Side-chain swaps in a nanobody against a DUF4926 domain-containing protein

The starting design is a nanobody (VHH) that settles into no reliable position on its target, a DUF4926 domain-containing protein from a Chloroflexia bacterium. All structures and binding effects here are model predictions, not experimental findings.

Target sequence: MHEYDIVEVTSDHPELAPGLTSGTRGVIVDLPANSSVAAVEFALSGDIDVFLLDVGQLRPVNASNRQGFDISQD

Starting design: QVQLVESGGGLVQAGGSLRLSCAASGSTSSIAQEGWYRQAPGKERELVAAITRRIGQTYYADSVKGRFTISRDNAKNTVYLQMNSLKPEDTAVYYCAAKLALLIGSYWGQGTQVTVSS

Predicted starting complex, target first:
Amino acid sequence: MHEYDIVEVTSDHPELAPGLTSGTRGVIVDLPANSSVAAVEFALSGDIDVFLLDVGQLRPVNASNRQGFDISQD
Amino acid sequence: QVQLVESGGGLVQAGGSLRLSCAASGSTSSIAQEGWYRQAPGKERELVAAITRRIGQTYYADSVKGRFTISRDNAKNTVYLQMNSLKPEDTAVYYCAAKLALLIGSYWGQGTQVTVSS
């Protein structure tokens, strides 16, 4: 996991923002080497905000998991 | 443009206290997060404390938890770091930084020296 990676939250965070629910994607904008916390930028309801999240609450979005299969018709 | 000006650094005996200030000016409405970082000679810069603009979420490095407090005065566009129970290992140049929304980047102050003597 690196600075500027696209990540998703793995749980709901209503105390941070109402729209910050499991699966919401953001961009890591700060990932200090001495810290288990990342600063992640999200676009929520037309606002751009940065929140601090434990890296254990984040999952990288990985395009290499694509199998060339279109799953949109399910 | 955002300008950040730190103040409040200095020389203090171990066990003492200092309060750092970071006054922001310019296009400050785009700031999403402010933080205090420190760098001792020969070491990498490390995050000490951070506070977010929208909800005031705070973070502290383990080495300073219970001793340092970050706070923000929105009316003055100023962020503070209250440093209590200072130790010689807290000796460093302390930098204020602001992370802007929509832009990949940050603005930094010039730093203020904190020296803690035994």

Residues are numbered sequentially along each chain, not by an antibody scheme. Every swap is in the binder, and each mutant is built on and compared with the incumbent, the best design so far.

The first mutant pairs Q57K in CDR2 with L102R in CDR3, and is predicted to reduce affinity. Both swaps add positive charge, but neither design docks convincingly, so no contact explains the loss. The start remains the incumbent.

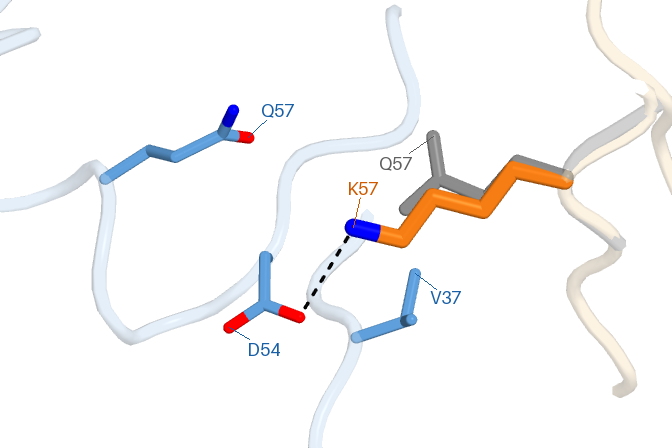
Q57K near target V37, D54 and Q57, with the old binder laid onto the new pose, the old side chain gray, the new one orange and target residues blue. The close-ups each come from a single predicted structure, whose polar contacts are dashed; some don't hold up in repeat predictions, and the text doesn't count them.

Introducing K99H in CDR3 is expected to raise binding. A credible pose now appears, with H99 against target D30. The compact ring may sit there more readily than a long, flexible lysine. H99 is carried forward.

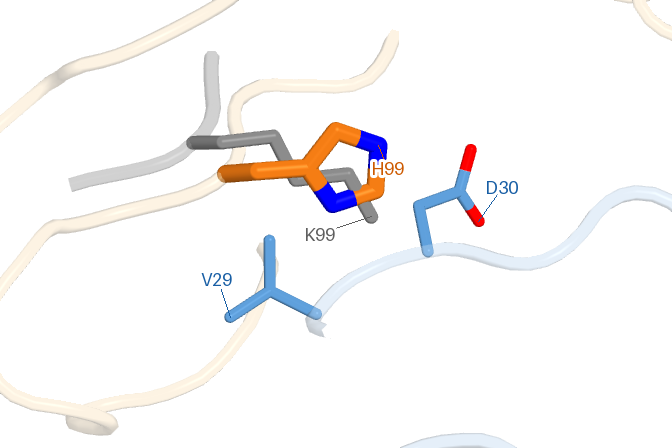
K99H with target V29 and D30.

The variant with R54K in CDR2 and I104R in CDR3 is predicted to gain affinity. R54 lies against target D49 and forms a salt bridge with it; lysine does the same and also pairs with target D47. Position 104 makes no lasting contact before or after. The added charge pairing may help, but the swaps are not tested separately, and both are kept.

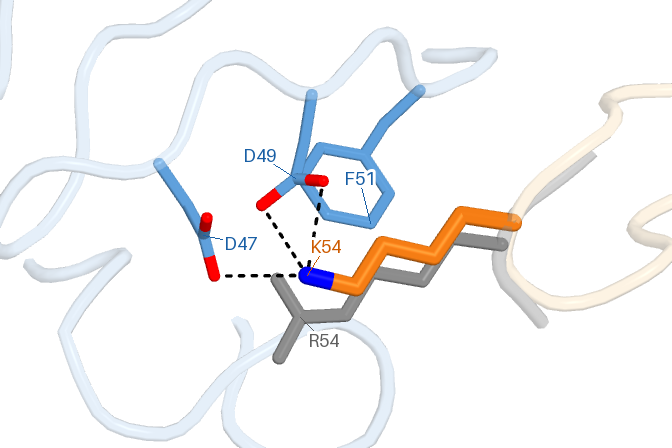
R54K with target D47, D49 and F51.

Against the incumbent, I55F in CDR2 is modelled as weaker. I55 rests on the hydrophobic target residues L16 and F51. Phenylalanine keeps F51 but trades L16 for the charged D49, probably a poorer neighbour for a nonpolar ring. Although binder T52 picks up target V50, I55 stays.

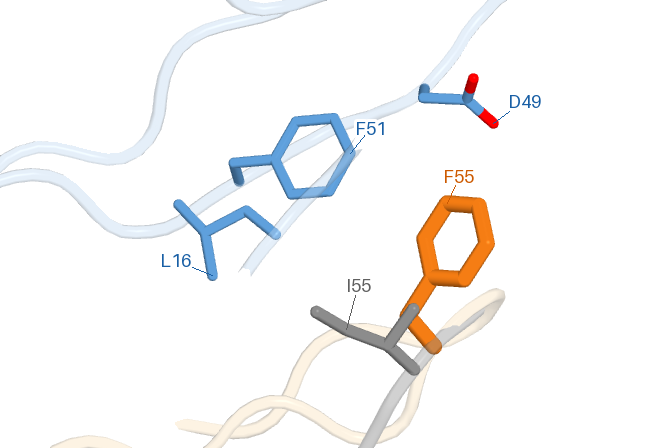
I55F with target L16, D49 and F51.

Adding Q33R in CDR1 and G105D in CDR3 should make predicted binding much weaker. Q33 grazes target D30, A39, V50 and L52, and G105 grazes target Y4; after the swaps there is no reliable pose. Arginine may be ill suited to that mostly nonpolar patch, or aspartate may disturb the loop. Neither is kept.

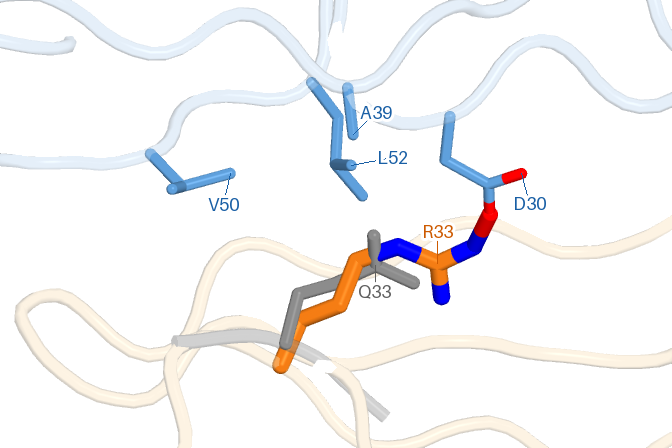
Q33R with target D30, A39, V50 and L52.

Y59Q in CDR2 is computed to reduce affinity. Tyrosine lies against target V37, and glutamine keeps that contact while adding a hydrogen bond to target S35. The contacts do not explain the drop, and the incumbent stands.

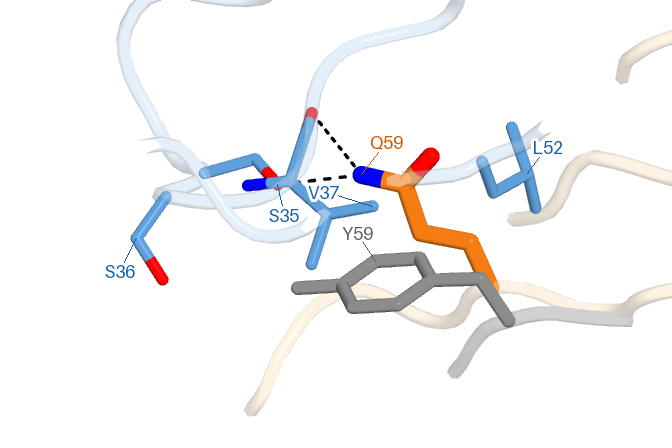
Y59Q with target S35, S36, V37 and L52.

Introducing Q33Y together with Y59Q is predicted to raise binding. Where Q33 only brushes the target, tyrosine packs against D30, A39, V50 and L52 and hydrogen-bonds to D30. Binder Q59 again bonds to target S35 and now touches L52 as well as V37. Binder H99 shifts from target D30 to V29, binder T52 and Q57 gain packing, and binder K54 loses its salt bridge to target D47. Since Y59Q alone fares worse, the gain points to Y33, whose ring and hydroxyl suit a nonpolar patch edged by an acid. Both swaps are carried forward.

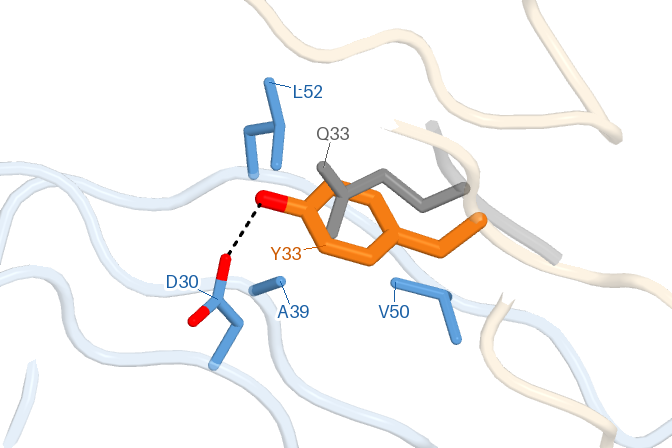
Q33Y with target D30, A39, V50 and L52.

The L102G variant is expected to gain affinity. Glycine keeps the backbone hydrogen bond to target E41 but gives up leucine's packing on target I48, and binder Q57 leaves target F51. Lost contacts do not account for a gain; perhaps glycine lets CDR3 bend with less strain. G102 joins the incumbent.

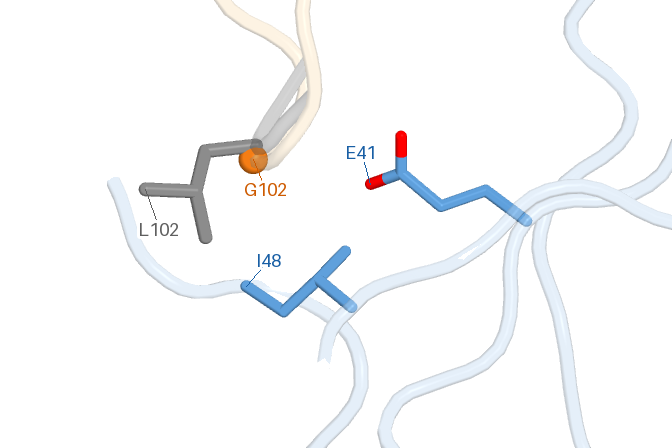
L102G with target E41 and I48.

Q57I comes out much weaker than the incumbent in the model. Binder Q57 lies against target L52 and hydrogen-bonds to its backbone. Isoleucine's side chain cannot make that bond, and the pose becomes unreliable, suggesting that the amide helps fix CDR2 in place. Q57 stays.

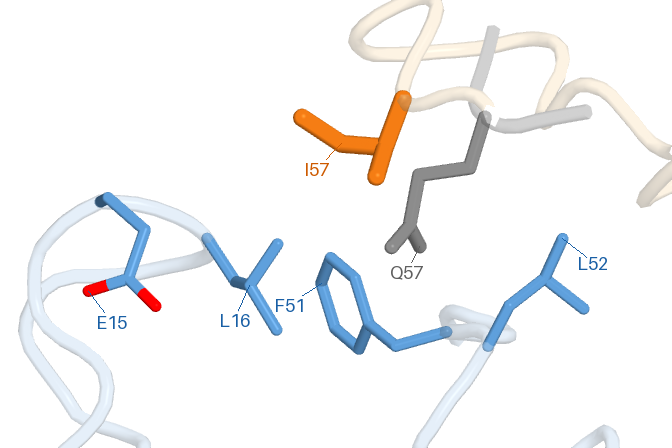
Q57I with target E15, L16, F51 and L52.

Adding Y33L and H99L should leave predicted binding about the same. L33 only skims the patch that tyrosine covers and cannot bond to target D30. L99 keeps target V29 but loses histidine's hydrogen bond to target E41. In CDR2, K54 regains a salt bridge to target D49 and Q57 reaches target L16 and F51, which may offset these losses and reduced packing by binder T52 and Q59. The incumbent is unchanged.

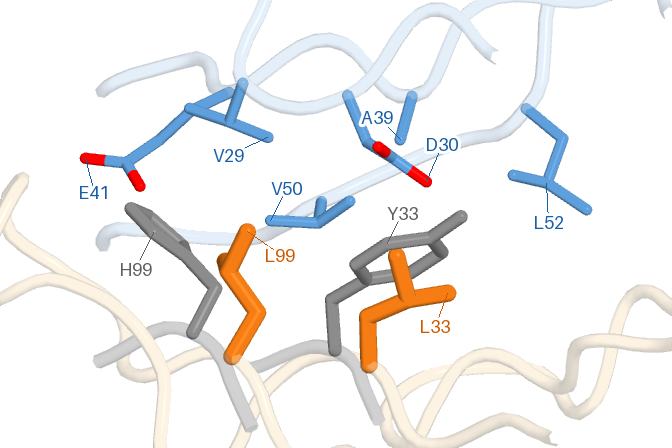
Y33L and H99L with target V29, D30, A39, E41, V50 and L52.

Y33F with Q57M is predicted to reduce affinity sharply. F33 lacks the hydroxyl that bonds to target D30, and trades target L52 for V29. M57 packs against target L16, F51 and L52 but loses the bond to the L52 backbone. Binder H99 and A101 also lose their holds on target E41 and I48, respectively. The pattern echoes Q57I, though the blame cannot be divided, and both swaps are dropped.

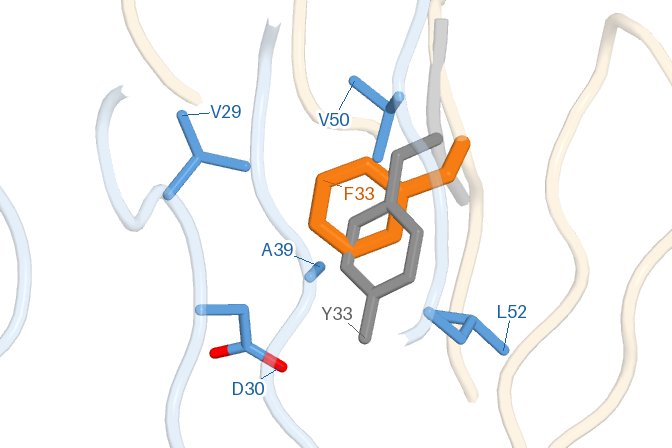
Y33F with target V29, D30, A39, V50 and L52.

Introducing Y33W is expected to lower binding. Tryptophan likewise trades target L52 for V29 and makes no hydrogen bond to D30. Binder Y37, in the framework, loses its own bond to D30, and binder H99 loses target V29 and E41. The larger ring seems to displace its neighbours, at a cost that new contacts elsewhere do not repay. Y33 stays.

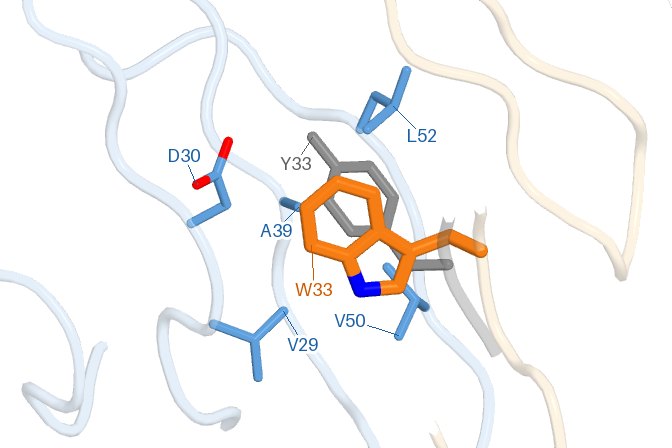
Y33W with target V29, D30, A39, V50 and L52.

The variant with Q57F and H99Q is predicted to lose much of its affinity. The swaps replace the side chains that bond to the target's L52 backbone and to its E41, and no dependable pose remains. This fits a need for the Q57 amide, but H99Q may contribute. Neither is kept.

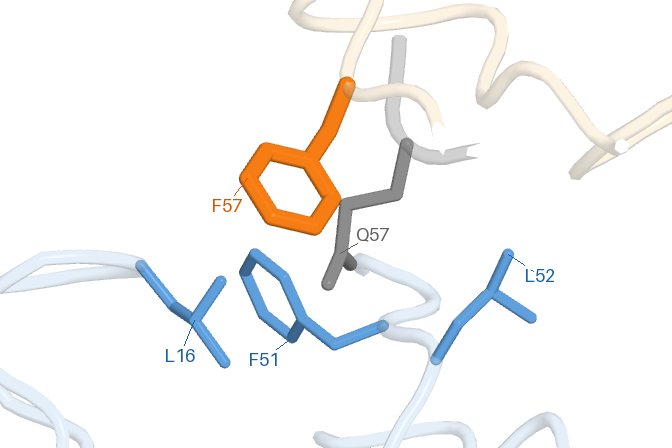
Q57F with target L16, F51 and L52.

L103F in CDR3 is modelled as roughly equivalent to the incumbent. Phenylalanine packs against target V27 and E41 as leucine does, although the backbone hydrogen bond to E41 goes. The site appears to have room for a ring without rewarding it, so L103 stays.

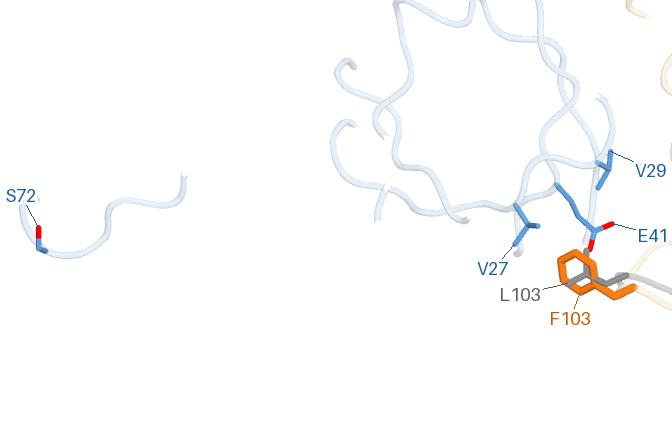
L103F with target V27, V29, E41 and S72.

Adding Y33H and L103Y should make little difference to predicted binding. H33 still covers target D30, A39 and V50, without the hydrogen bond or the L52 contact. Y103 leaves target V27 and E41 and merely brushes F69. Compensation may come from binder Q57 on target F51, binder R104 on target Y4, and a bond from binder Q59 to the target's V37 backbone. The incumbent stands.

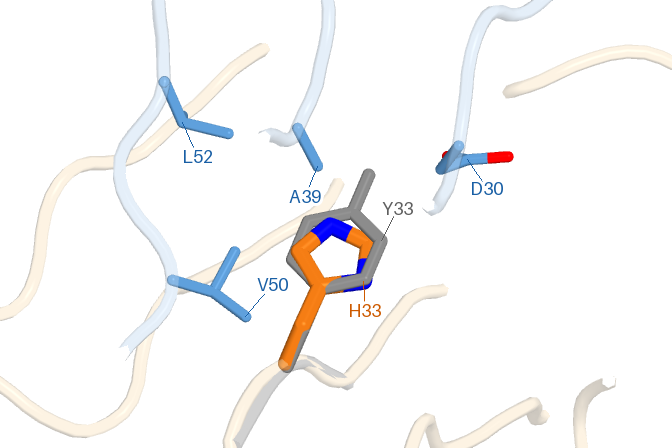
Y33H with target D30, A39, V50 and L52.

T52Y in CDR2 is computed to reduce affinity greatly. Threonine fits against target V50 and L52. Tyrosine keeps both and extends to target A39, while binder Y33 loses A39 and all contact with target D30. The two rings probably compete for the same space, and T52 is retained.

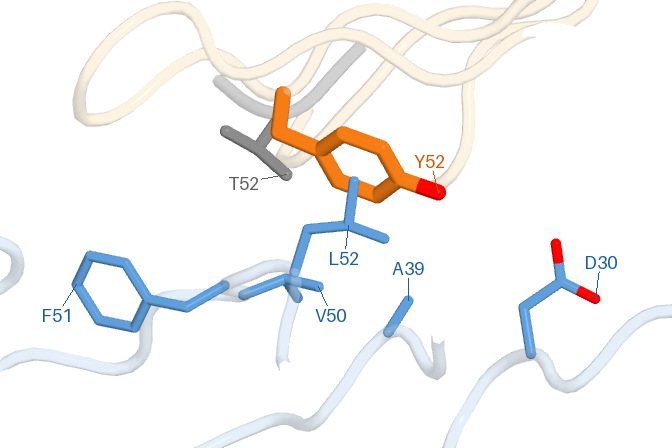
T52Y with target D30, A39, V50, F51 and L52.

Introducing Y33H with I55V is predicted to lower binding substantially. V55 still touches target L16 and F51, but H33 holds only target V50, and binder H99 loses target V29 and E41. Y33H is tolerated alongside L103Y, so the shorter valine or this particular combination may be responsible. Both swaps are dropped.

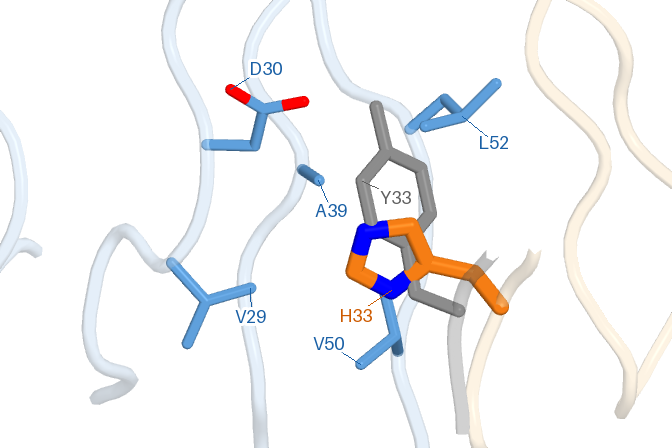
Y33H with target V29, D30, A39, V50 and L52.

The best design overall carries Q33Y, R54K, Y59Q, K99H, L102G and I104R. It has a confidently modelled interface and is predicted to bind far better than the start.

Final design: QVQLVESGGGLVQAGGSLRLSCAASGSTSSIAYEGWYRQAPGKERELVAAITRKIGQTQYADSVKGRFTISRDNAKNTVYLQMNSLKPEDTAVYYCAAHLAGLRGSYWGQGTQVTVSS

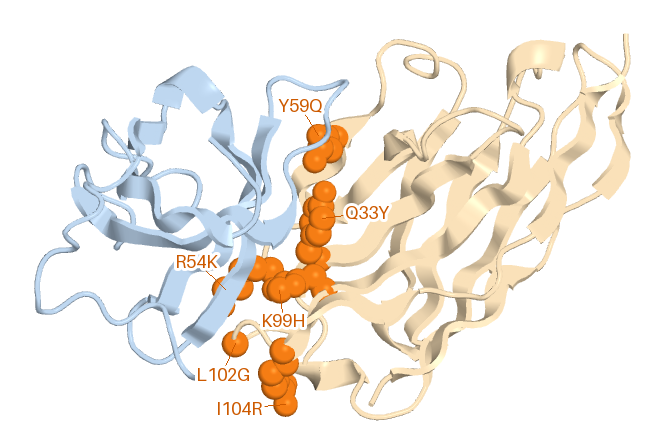
The final complex, with the target pale blue, the binder pale orange and side chains that differ from the start as orange spheres.

The predictions favor a binder that covers the target's nonpolar strand residues and hydrogen-bonds around them. At the centre, they favor tyrosine at binder 33, lying over target A39, V50 and L52 and joining binder Y37 in bonding to target D30. Leucine and histidine can pass there in some combinations, so that bond at 33 is not indispensable. Beside it, binder 52 is best left small, as threonine.

Elsewhere in CDR2, the model prefers isoleucine at 55 for target L16 and F51, and glutamine at 57 for the target's L52 backbone; every mutant replacing that glutamine fares worse. Binder K54 ends up packed against target D49 and F51, and its salt bridges do not track the outcomes. Binder Q59 reaches target S35 and V37, but shows no benefit alone. Framework L47 adds contacts with target P32 and N34.

In CDR3, the predictions favor histidine over lysine at 99, next to target V29 and E41, and glycine at 102, whose backbone bonds to E41. Binder A101 covers target I48, and either leucine or phenylalanine at 103 covers target V27. The swaps to avoid are those that put tryptophan at 33, a bulky ring at 52 or 55, or a hydrophobic side chain at 57.